The target is a HigA2-like helix-turn-helix domain-containing protein from Cyanobacteriota.

Target sequence: MNLLQDLRVSGLPVLEQSTLDLEIAELESLRIRTELMLALRLYIQERHWTLDEAAQAFRQSSPRMQNLINGEISRFSVEDLIQLLTKAGLTVQMSVQT

Starting antibody Fv, with heavy (HC) and light (LC) chains each numbered sequentially: VH: QVQLQQSGPRLVRPSQTLSLTCAISGDSITNTWAEWSWIRQSPSRGLEWLGRTYYNKKWSNKYAVSVESRITVNPDTSRNQFTLQLNSVTPEDTALYYCARWLDPTPDEELKYYWGQGTLVTVSS VL: QSALTQPASVSGSPGQSITISCTGTSSNDLDDGFVHWYQQHPDKAPKVLLYEVSKRASGVSSRFSGSKSGNTASLTISGLQAEDQADYHCQSLDLSGGWVFGGGTKLTVL

Backbone model:
Amino acid sequence: MNLLQDLRVSGLPVLEQSTLDLEIAELESLRIRTELMLALRLYIQERHWTLDEAAQAFRQSSPRMQNLINGEISRFSVEDLIQLLTKAGLTVQMSVQT
Amino acid sequence: QVQLQQSGPRLVRPSQTLSLTCAISGDSITNTWAEWSWIRQSPSRGLEWLGRTYYNKKWSNKYAVSVESRITVNPDTSRNQFTLQLNSVTPEDTALYYCARWLDPTPDEELKYYWGQGTLVTVSS
Amino acid sequence: QSALTQPASVSGSPGQSITISCTGTSSNDLDDGFVHWYQQHPDKAPKVLLYEVSKRASGVSSRFSGSKSGNTASLTISGLQAEDQADYHCQSLDLSGGWVFGGGTKLTVL
């Protein structure tokens, strides 16, 4: 709210609010995907799986599983990561803080 | 642009080895995002995935159970190509053979599955 | 393997909607997100039509849509056109990490 008023006082257009909202949403998406991906990588690490064993367990191609193991966050959506966690028998719990 | 160019004989006698080559341009065979596959097609079997090679620090191969005892897929990094060798062929191996590059989709990129031009191989006496 | 079941043929008249099914077996259940559809015209290699059940490849008309319910995936073509006459193949990843195709469906436009 105050940031929006500061931008308007400086003469910046209303489009700046829309751009700022999108940047915040992208940062939240990145944070969420990072946490979900870390959980999957730890799950694989705990089992000492090879790449191919992980790919078979998750029913994914070997390149896709390499992307996960290497932390290639841009290659996955939140939905992709939730689907993989579900295959692992893990449940995602989310809360919104105010 | 990625292109796959196939070469190899079109006629093979029963019991011999079918050998096909797929030359790659516009990408590297060591692309760790790609599987390099052989697929064949016949009226009786439809499309049939035969196997693939994949590079991740070392080469890894996976083959269809139906041919795993007879098949080898060999990468050649120096020529940027990969080959199919199918041993002990019978007339049932007569098919249109394709090589292909499989590249998984991402949120920003659609599925990329590039095919060679196809090679009709006949196994006959 | 052809562990995925498709009808051998389907026909329809221009302007109609048709659906092509792809059913896994108990030993080769369809993956939730790993179902792809290919269109193949005579003497050409297959090209990707839909991927991950319902996502359209670039340049594919919105007349093509995909869905999955249980162990059956469906390709729906609305507003059927003569150029849609082709073979259609589904693909998934089997339980051992190999690729499997359906037997293919020949679509005839009457």
């Amino acid at each position: 709210m105050n940031l929006l008023q500061d931008l308007r006082v400086s003469g910046l257009p209303v489009l700046e609010q829309s751009t700022l909202d999108l940047e915040i949403a992208e940062l939240e998406s990145l944070r969420i995907r990072t946490e979900l991906m870390l959980a999957l990588r730890l799950y694989i690490q705990e089992r000492h799986w090879t790449l191919d064993e992980a790919a078979q367990a998750f029913r994914q191609s070997s390149p896709r599983m390499q992307n996960l193991i290497n932390g290639e966050i841009s290659r996955f959506s939140v939905e992709d990561l939730i689907q993989l966690l579900t295959k692992a028998g893990l449940t995602v719990q989310m809360s919104v803080q105010t | 642009q990625v292109q796959l160019q196939q070469s190899g004989p079109r006629l093979v006698r029963p019991s011999q080895t079918l050998s096909l080559t797929c030359a790659i341009s516009g990408d590297s065979i060591t692309n760790t995002w790609a599987e390099w596959s052989w697929i064949r097609q016949s009226p009786s079997r439809g499309l049939e995935w035969l196997g693939r090679t994949y590079y991740n620090k070392k080469w890894s191969n996976k083959y269809a159970v139906s041919v795993e005892s007879r098949i080898t897929v060999n990468p050649d990094t120096s020529r940027n190509q990969f080959t199919l060798q199918l041993n002990s062929v019978t007339p049932e191996d007569t098919a249109l053979y394709y090589c292909a590059r499989w590249l998984d989709p991402t949120p920003d990129e659609e599925l990329k599955y590039y095919w060679g031009q196809g090679t009709l191989v006949t196994v006959s006496s | 393997q052809s562990a995925l079941t498709q009808p051998a043929s389907v026909s329809g008249s221009p302007g109609q909607s048709i659906t092509i099914s792809c059913t896994g077996t108990s030993s080769n259940d369809l993956d939730d997100g790993f179902v792809h559809w290919y269109q193949q015209h005579p003497d050409k290699a297959p090209k990707v039509l839909l991927y991950e059940v319902s996502k359209r490849a670039s340049g594919v008309s919105s007349r093509f849509s995909g869905s999955k319910s249980g162990n059956t995936a469906s390709l729906t073509i609305s507003g059927l056109q003569a150029e849609d006459q082709a073979d259609y193949h589904c693909q998934s990843l089997d339980l051992s990490g190999g690729w499997v195709f359906g037997g293919g469906t020949k679509l005839t436009v009457l």

All structures and binding effects described here are computed predictions, and none has been measured.

## Candidate 1: Aspartate in CDR-L1

LC G33→D scores below the starting design, which serves as the reference until a candidate improves on it. The swap adds charge and restricts a flexible backbone, but neither design docks reliably enough for contacts to explain the loss.

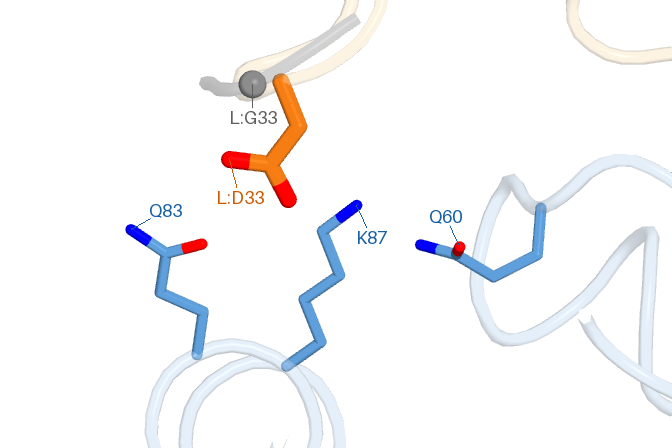
LC G33→D is shown with target Q60, Q83 and K87, with the old side chain gray, the new one orange and target residues blue. Dashes in these pictures mark polar contacts in a single prediction; the text counts only contacts that most of the models share.

## Candidate 2: Alanine in CDR-H3

With HC P107→A, the modelled interaction gets weaker. Removing the proline ring may loosen the loop, although there is no dependable complex against which to check this.

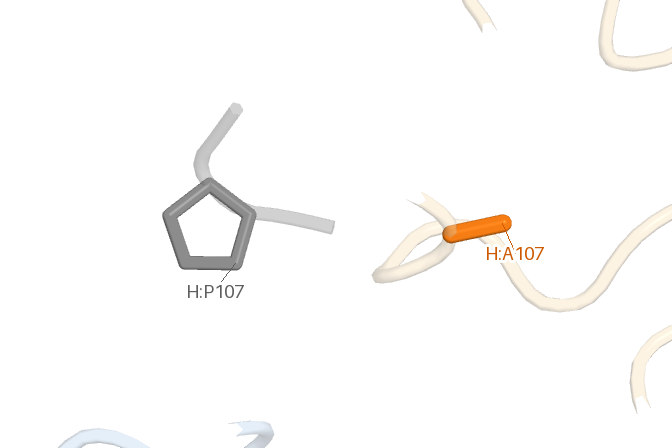
HC P107→A is shown with the old binder laid onto the new pose and no target residue close enough to draw.

## Candidate 3: Four loops

HC T32→N and E109→Y, combined with LC G33→Y and W99→S, have a negative predicted effect. CDR-H1 gains an amide, CDR-H3 and CDR-L1 gain aromatic rings, and CDR-L3 loses one. The binding geometry stays uncertain, and no single swap can be blamed.

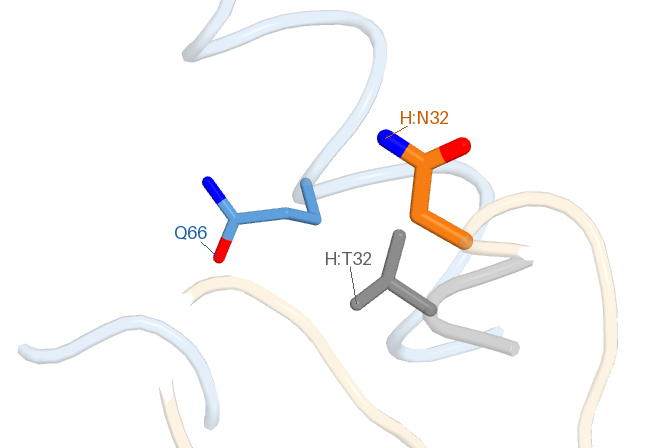
HC T32→N appears with target Q66.

## Candidate 4: Polar groups in CDR-H1 and CDR-H2

The candidate carrying HC E35→N and Y54→F is predicted to bind more weakly. It gives up a charge and a hydroxyl, but its placement is too doubtful to identify partners for either.

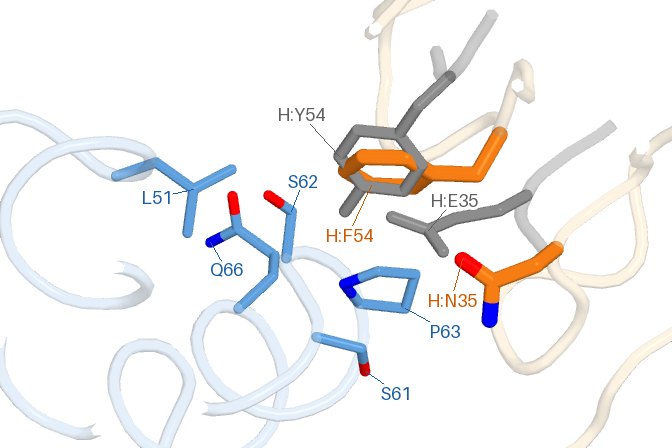
HC Y54→F and E35→N appear with target L51, S61, S62, P63 and Q66.

## Candidate 5: Arginines in CDR-H2

Together, HC R52→P, Y54→R and N56→R and LC D32→E score below the reference. They add proline and net positive charge to CDR-H2 and lengthen an acid in CDR-L1. No clear binding mode emerges to explain the result, and the starting design stands.

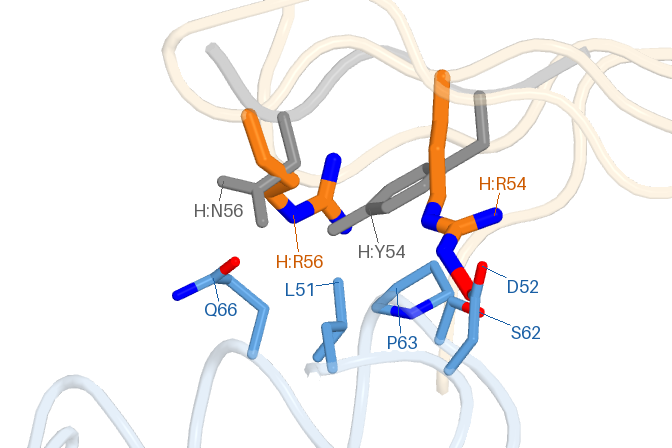
HC N56→R and Y54→R are drawn with target L51, D52, S62, P63 and Q66.

## Candidate 6: Tyrosine and proline

The modelled interaction gets stronger with HC W33→Y and T106→P. The antibody now settles into a credible pose. In CDR-H1, Y33 lies against target N67, E72 and R75 and hydrogen-bonds to E72, while P106 in CDR-H3 also rests on target R75.

Tyrosine offers a flat face for long side chains and a hydroxyl donor for a carboxylate, and proline may steady the neighbouring loop. The swaps share the credit, and both carry forward in the new reference.

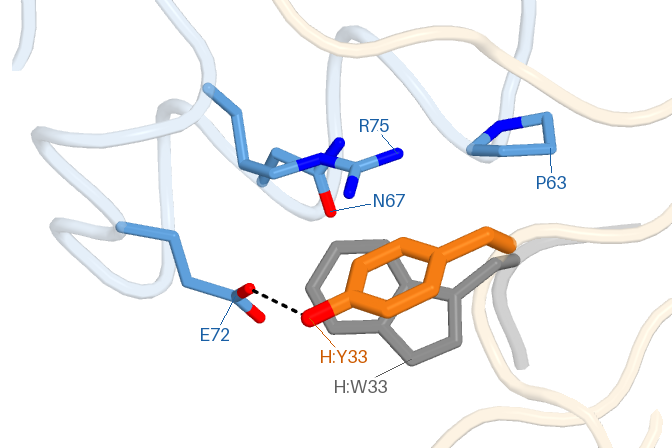
HC W33→Y is shown with target P63, N67, E72 and R75.

## Candidate 7: Two acidic positions

HC E35→L with LC D31→N scores far below the reference. Before the swaps, HC E35 sits against target P63, and LC D31 in CDR-L1 forms salt bridges with target R59 and K87. Afterwards, the pose becomes unreliable. Neutral asparagine cannot preserve those ion pairs, a plausible cost, though the leucine may also contribute.

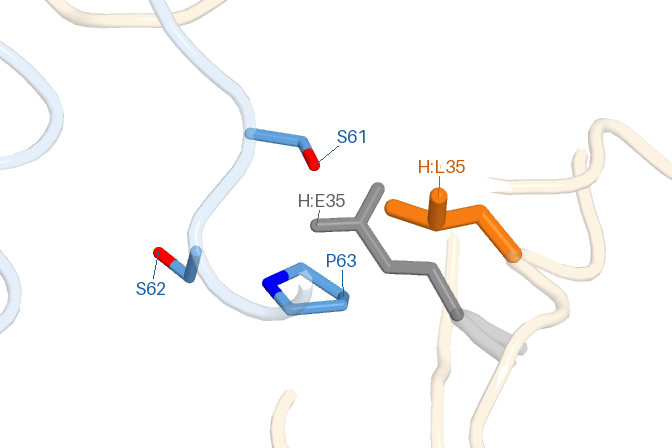
HC E35→L appears with target S61, S62 and P63.

## Candidate 8: Consecutive CDR-H3 positions

For HC D104→K, P105→R, P106→W and P107→D, the predicted effect is strongly negative. In the reference, HC D104 forms salt bridges with target R64 and R75, which HC P105 only brushes. HC P106 meets target R75, and HC P107 covers R75, F76 and S77 of the target.

The candidate has no convincing pose. Placing positive charges near two arginines probably hurts, and removing three prolines may also reshape the loop.

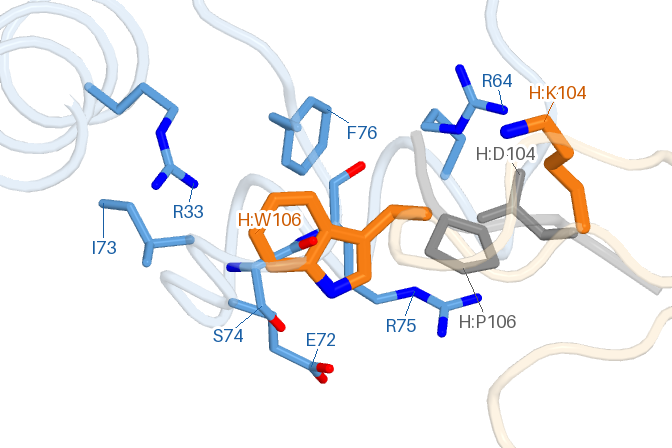
HC D104→K and P106→W are laid onto the earlier pose, with target residues including R64, E72, R75 and F76.

## Candidate 9: Larger side chains

HC Y54→W plus D104→E weakens the modelled interaction. The reference's HC Y54 fits against target S62, P63 and Q66, while HC D104 supplements its salt bridges with a hydrogen bond to target N67. Both swaps keep the chemical class, yet docking turns uncertain, suggesting that size matters at one or both sites.

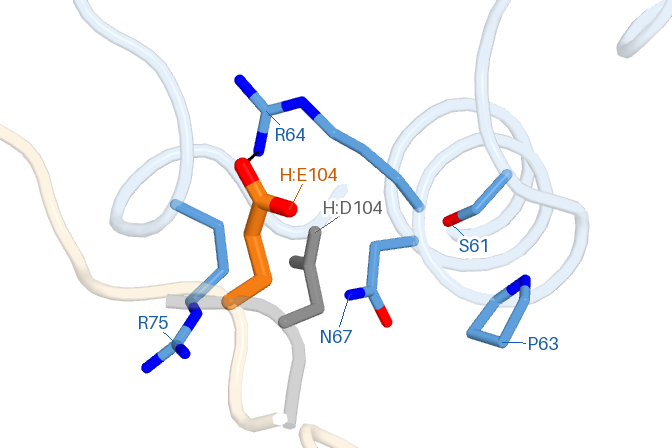
HC D104→E is drawn with target S61, P63, R64, N67 and R75.

## Candidate 10: Four ring-bearing residues

A design with HC Y33→W, Y54→E and P106→I and LC F34→L is predicted to bind much more weakly. The swaps replace the HC rings facing target E72, P63 and R75, along with the CDR-L1 ring lying on target Q60 and S61. No trustworthy pose remains. Poorer shape matching is a likely cause, but the four effects cannot be separated.

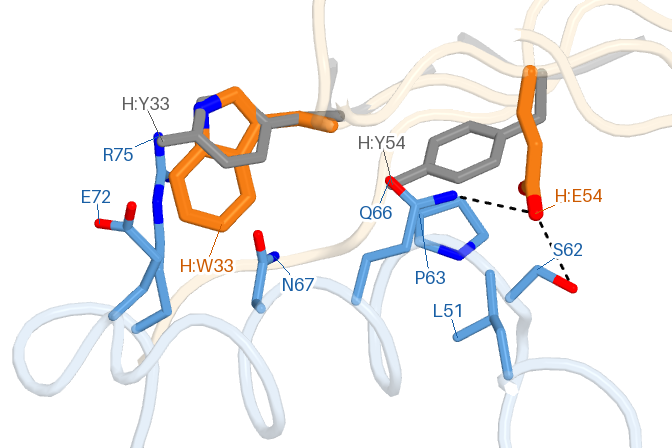
HC Y33→W and Y54→E appear with target L51, S62, P63, Q66, N67, E72 and R75.

## Candidate 11: Leucine and glutamine

The pair HC Y33→L and P106→Q scores far below the reference. Both original residues press against target R75, whereas their replacements cannot be placed with confidence. Leucine lacks a donor for target E72 and glutamine lacks proline's rigidity, and either could matter.

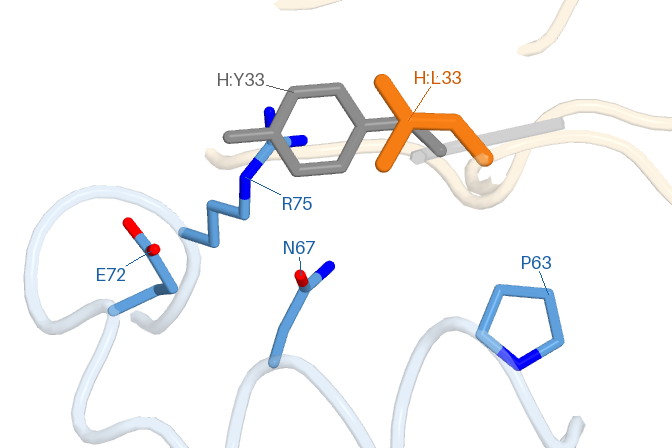
HC Y33→L is shown with target P63, N67, E72 and R75.

## Candidate 12: Phenylalanine in CDR-H1

HC Y33→F alone makes the modelled interaction much weaker. Phenylalanine keeps the ring that lies against target N67, E72 and R75 in the reference, yet the pose is no longer secure. This swap isolates the hydroxyl and points to its hydrogen bond with target E72. The tryptophan and leucine variants, which also lack that hydroxyl, fit this reading.

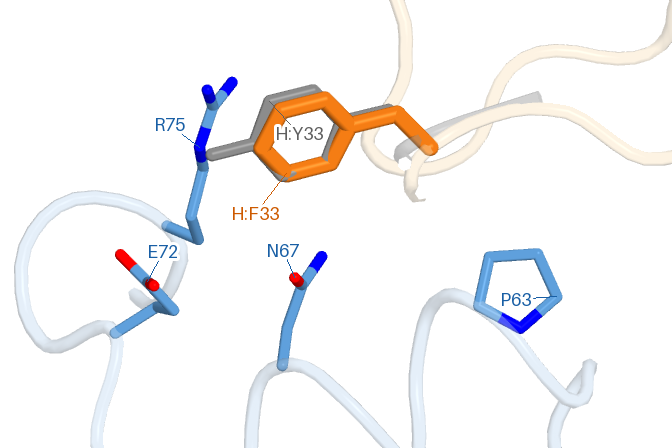
HC Y33→F is shown with target P63, N67, E72 and R75.

## Candidate 13: Prolines and charges in CDR-H3

With HC P105→M, P107→G, E110→P and K112→F, the antibody is predicted to bind more tightly. Direct contacts do not explain why. HC M105 only grazes target N67 and R75, HC G107 gives up the proline's packing, and HC positions 110 and 112 have no lasting target contact before or after.

Elsewhere, HC R52 gains a salt bridge and HC S60 a hydrogen bond, both with target D52, and HC N56 shifts from target Q66 to L51. Target R75 loses its packing with HC Y33 and its backbone hydrogen bond with HC D104. An altered loop shape may reseat the antibody. All four swaps enter the reference.

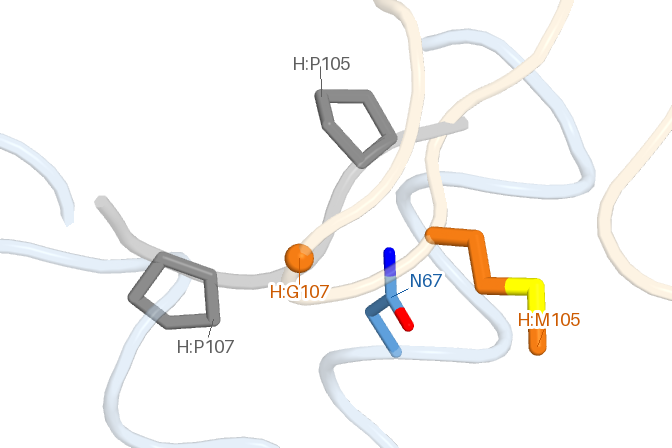
HC P107→G and P105→M appear with target N67, with the old binder laid onto the new pose.

## Candidate 14: Peripheral positions

The predicted effect of HC W59→Y and G107→P with LC A57→P and G97→N is sharply negative. Of the original residues, only LC G97 in CDR-L3 reaches the target, skimming Q56. Lost contacts therefore hardly explain why the pose becomes doubtful. Three swaps involve glycine or proline, so backbone shape may be responsible.

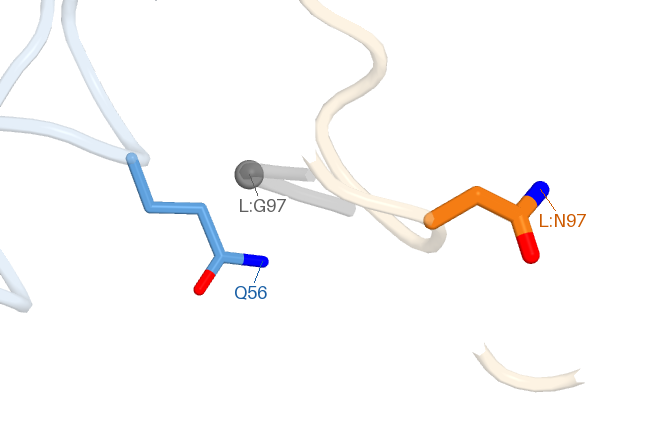
LC G97→N is laid onto the earlier pose, with target Q56.

## Candidate 15: Revisiting HC 105

HC M105→P scores above the reference. Methionine's glancing contacts give way to a backbone hydrogen bond with target R64. HC Y33 gains packing against target E72 and R75, and HC N56 returns from target L51 to Q66. Hydrogen bonds from HC E35 to the target S62 backbone and from HC S60 to target D52 disappear.

Proline may hold CDR-H3 in a shape that seats HC Y33 better. The reversion joins the reference, which keeps the other three swaps from candidate 13.

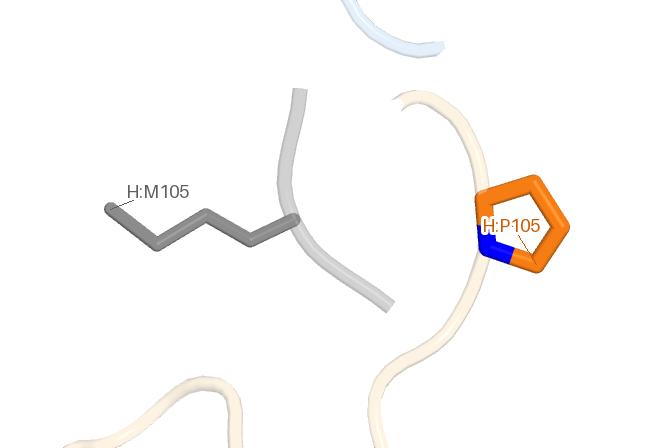
HC M105→P is shown with the old binder superposed on the new pose and no target residue near enough to draw.

## Candidate 16: Glycine in CDR-H3

HC D108→G leaves the modelled interaction far weaker. The aspartate has no persistent target contact, and the glycine only brushes target R75. HC Y33, however, loses its hydrogen bond to target E72 and its packing against E72 and R75. It instead hydrogen-bonds to target N70 and, along with HC T32, leans on target Q66. Added flexibility or lost charge in CDR-H3 may thus displace an anchor in another loop. The swap is dropped.

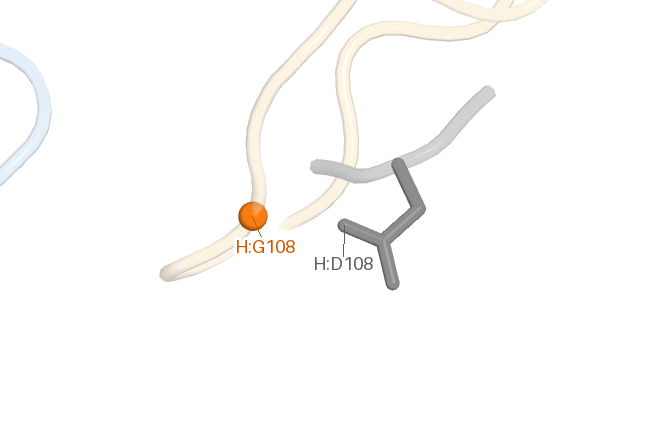
HC D108→G is shown with the old binder laid onto the new pose and no target residue within drawing range.

## What the predictions favor

Candidate 15 is the best design overall, carrying HC W33→Y, T106→P, P107→G, E110→P and K112→F with an unchanged LC. It scores far above the start, and its interface is predicted with moderate confidence.

Final sequence: VH: QVQLQQSGPRLVRPSQTLSLTCAISGDSITNTYAEWSWIRQSPSRGLEWLGRTYYNKKWSNKYAVSVESRITVNPDTSRNQFTLQLNSVTPEDTALYYCARWLDPPGDEPLFYYWGQGTLVTVSS VL: QSALTQPASVSGSPGQSITISCTGTSSNDLDDGFVHWYQQHPDKAPKVLLYEVSKRASGVSSRFSGSKSGNTASLTISGLQAEDQADYHCQSLDLSGGWVFGGGTKLTVL

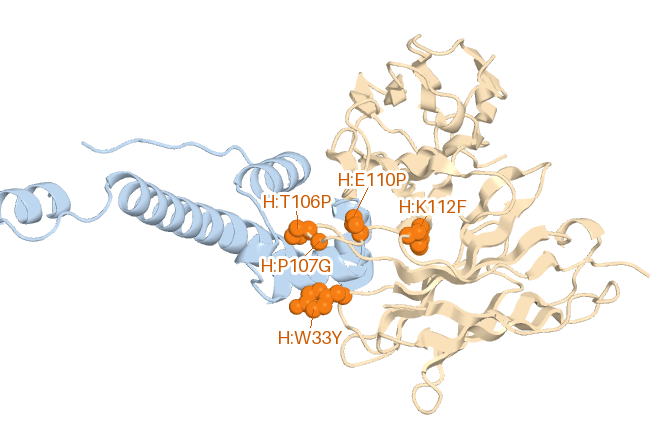
The final complex shows the target in pale blue and the binder in pale orange, with side chains that differ from the start as orange spheres.

The best-supported preferences are tyrosine at HC 33, with its hydroxyl on target E72 and its ring against N67 and R75, and proline over methionine at HC 105, beside target R64. Evidence from combined swaps also favors a short acid at HC 104 and proline at HC 106, facing target R64 and R75. Around target S62 and P63, the models favor keeping HC E35 and Y54, supported by hydrogen bonds from HC R52 to target S62 and HC N56 to target Q66.

The LC appears to suit the target's basic patch through acids and aliphatic packing. LC D32 pairs with target K87, while LC L93 and L95 lie along target R59. LC E52 remains close to target D80, a possible repulsion that no swap tests.

The predictions argue against positive charge near the target's arginines, against neutralizing HC E35 and LC D31 together, and against enlarging HC Y54 and D104 together. Above all, they disfavor swaps that break the link between HC Y33 and target E72, even from a position such as HC D108 that has no lasting target contact of its own.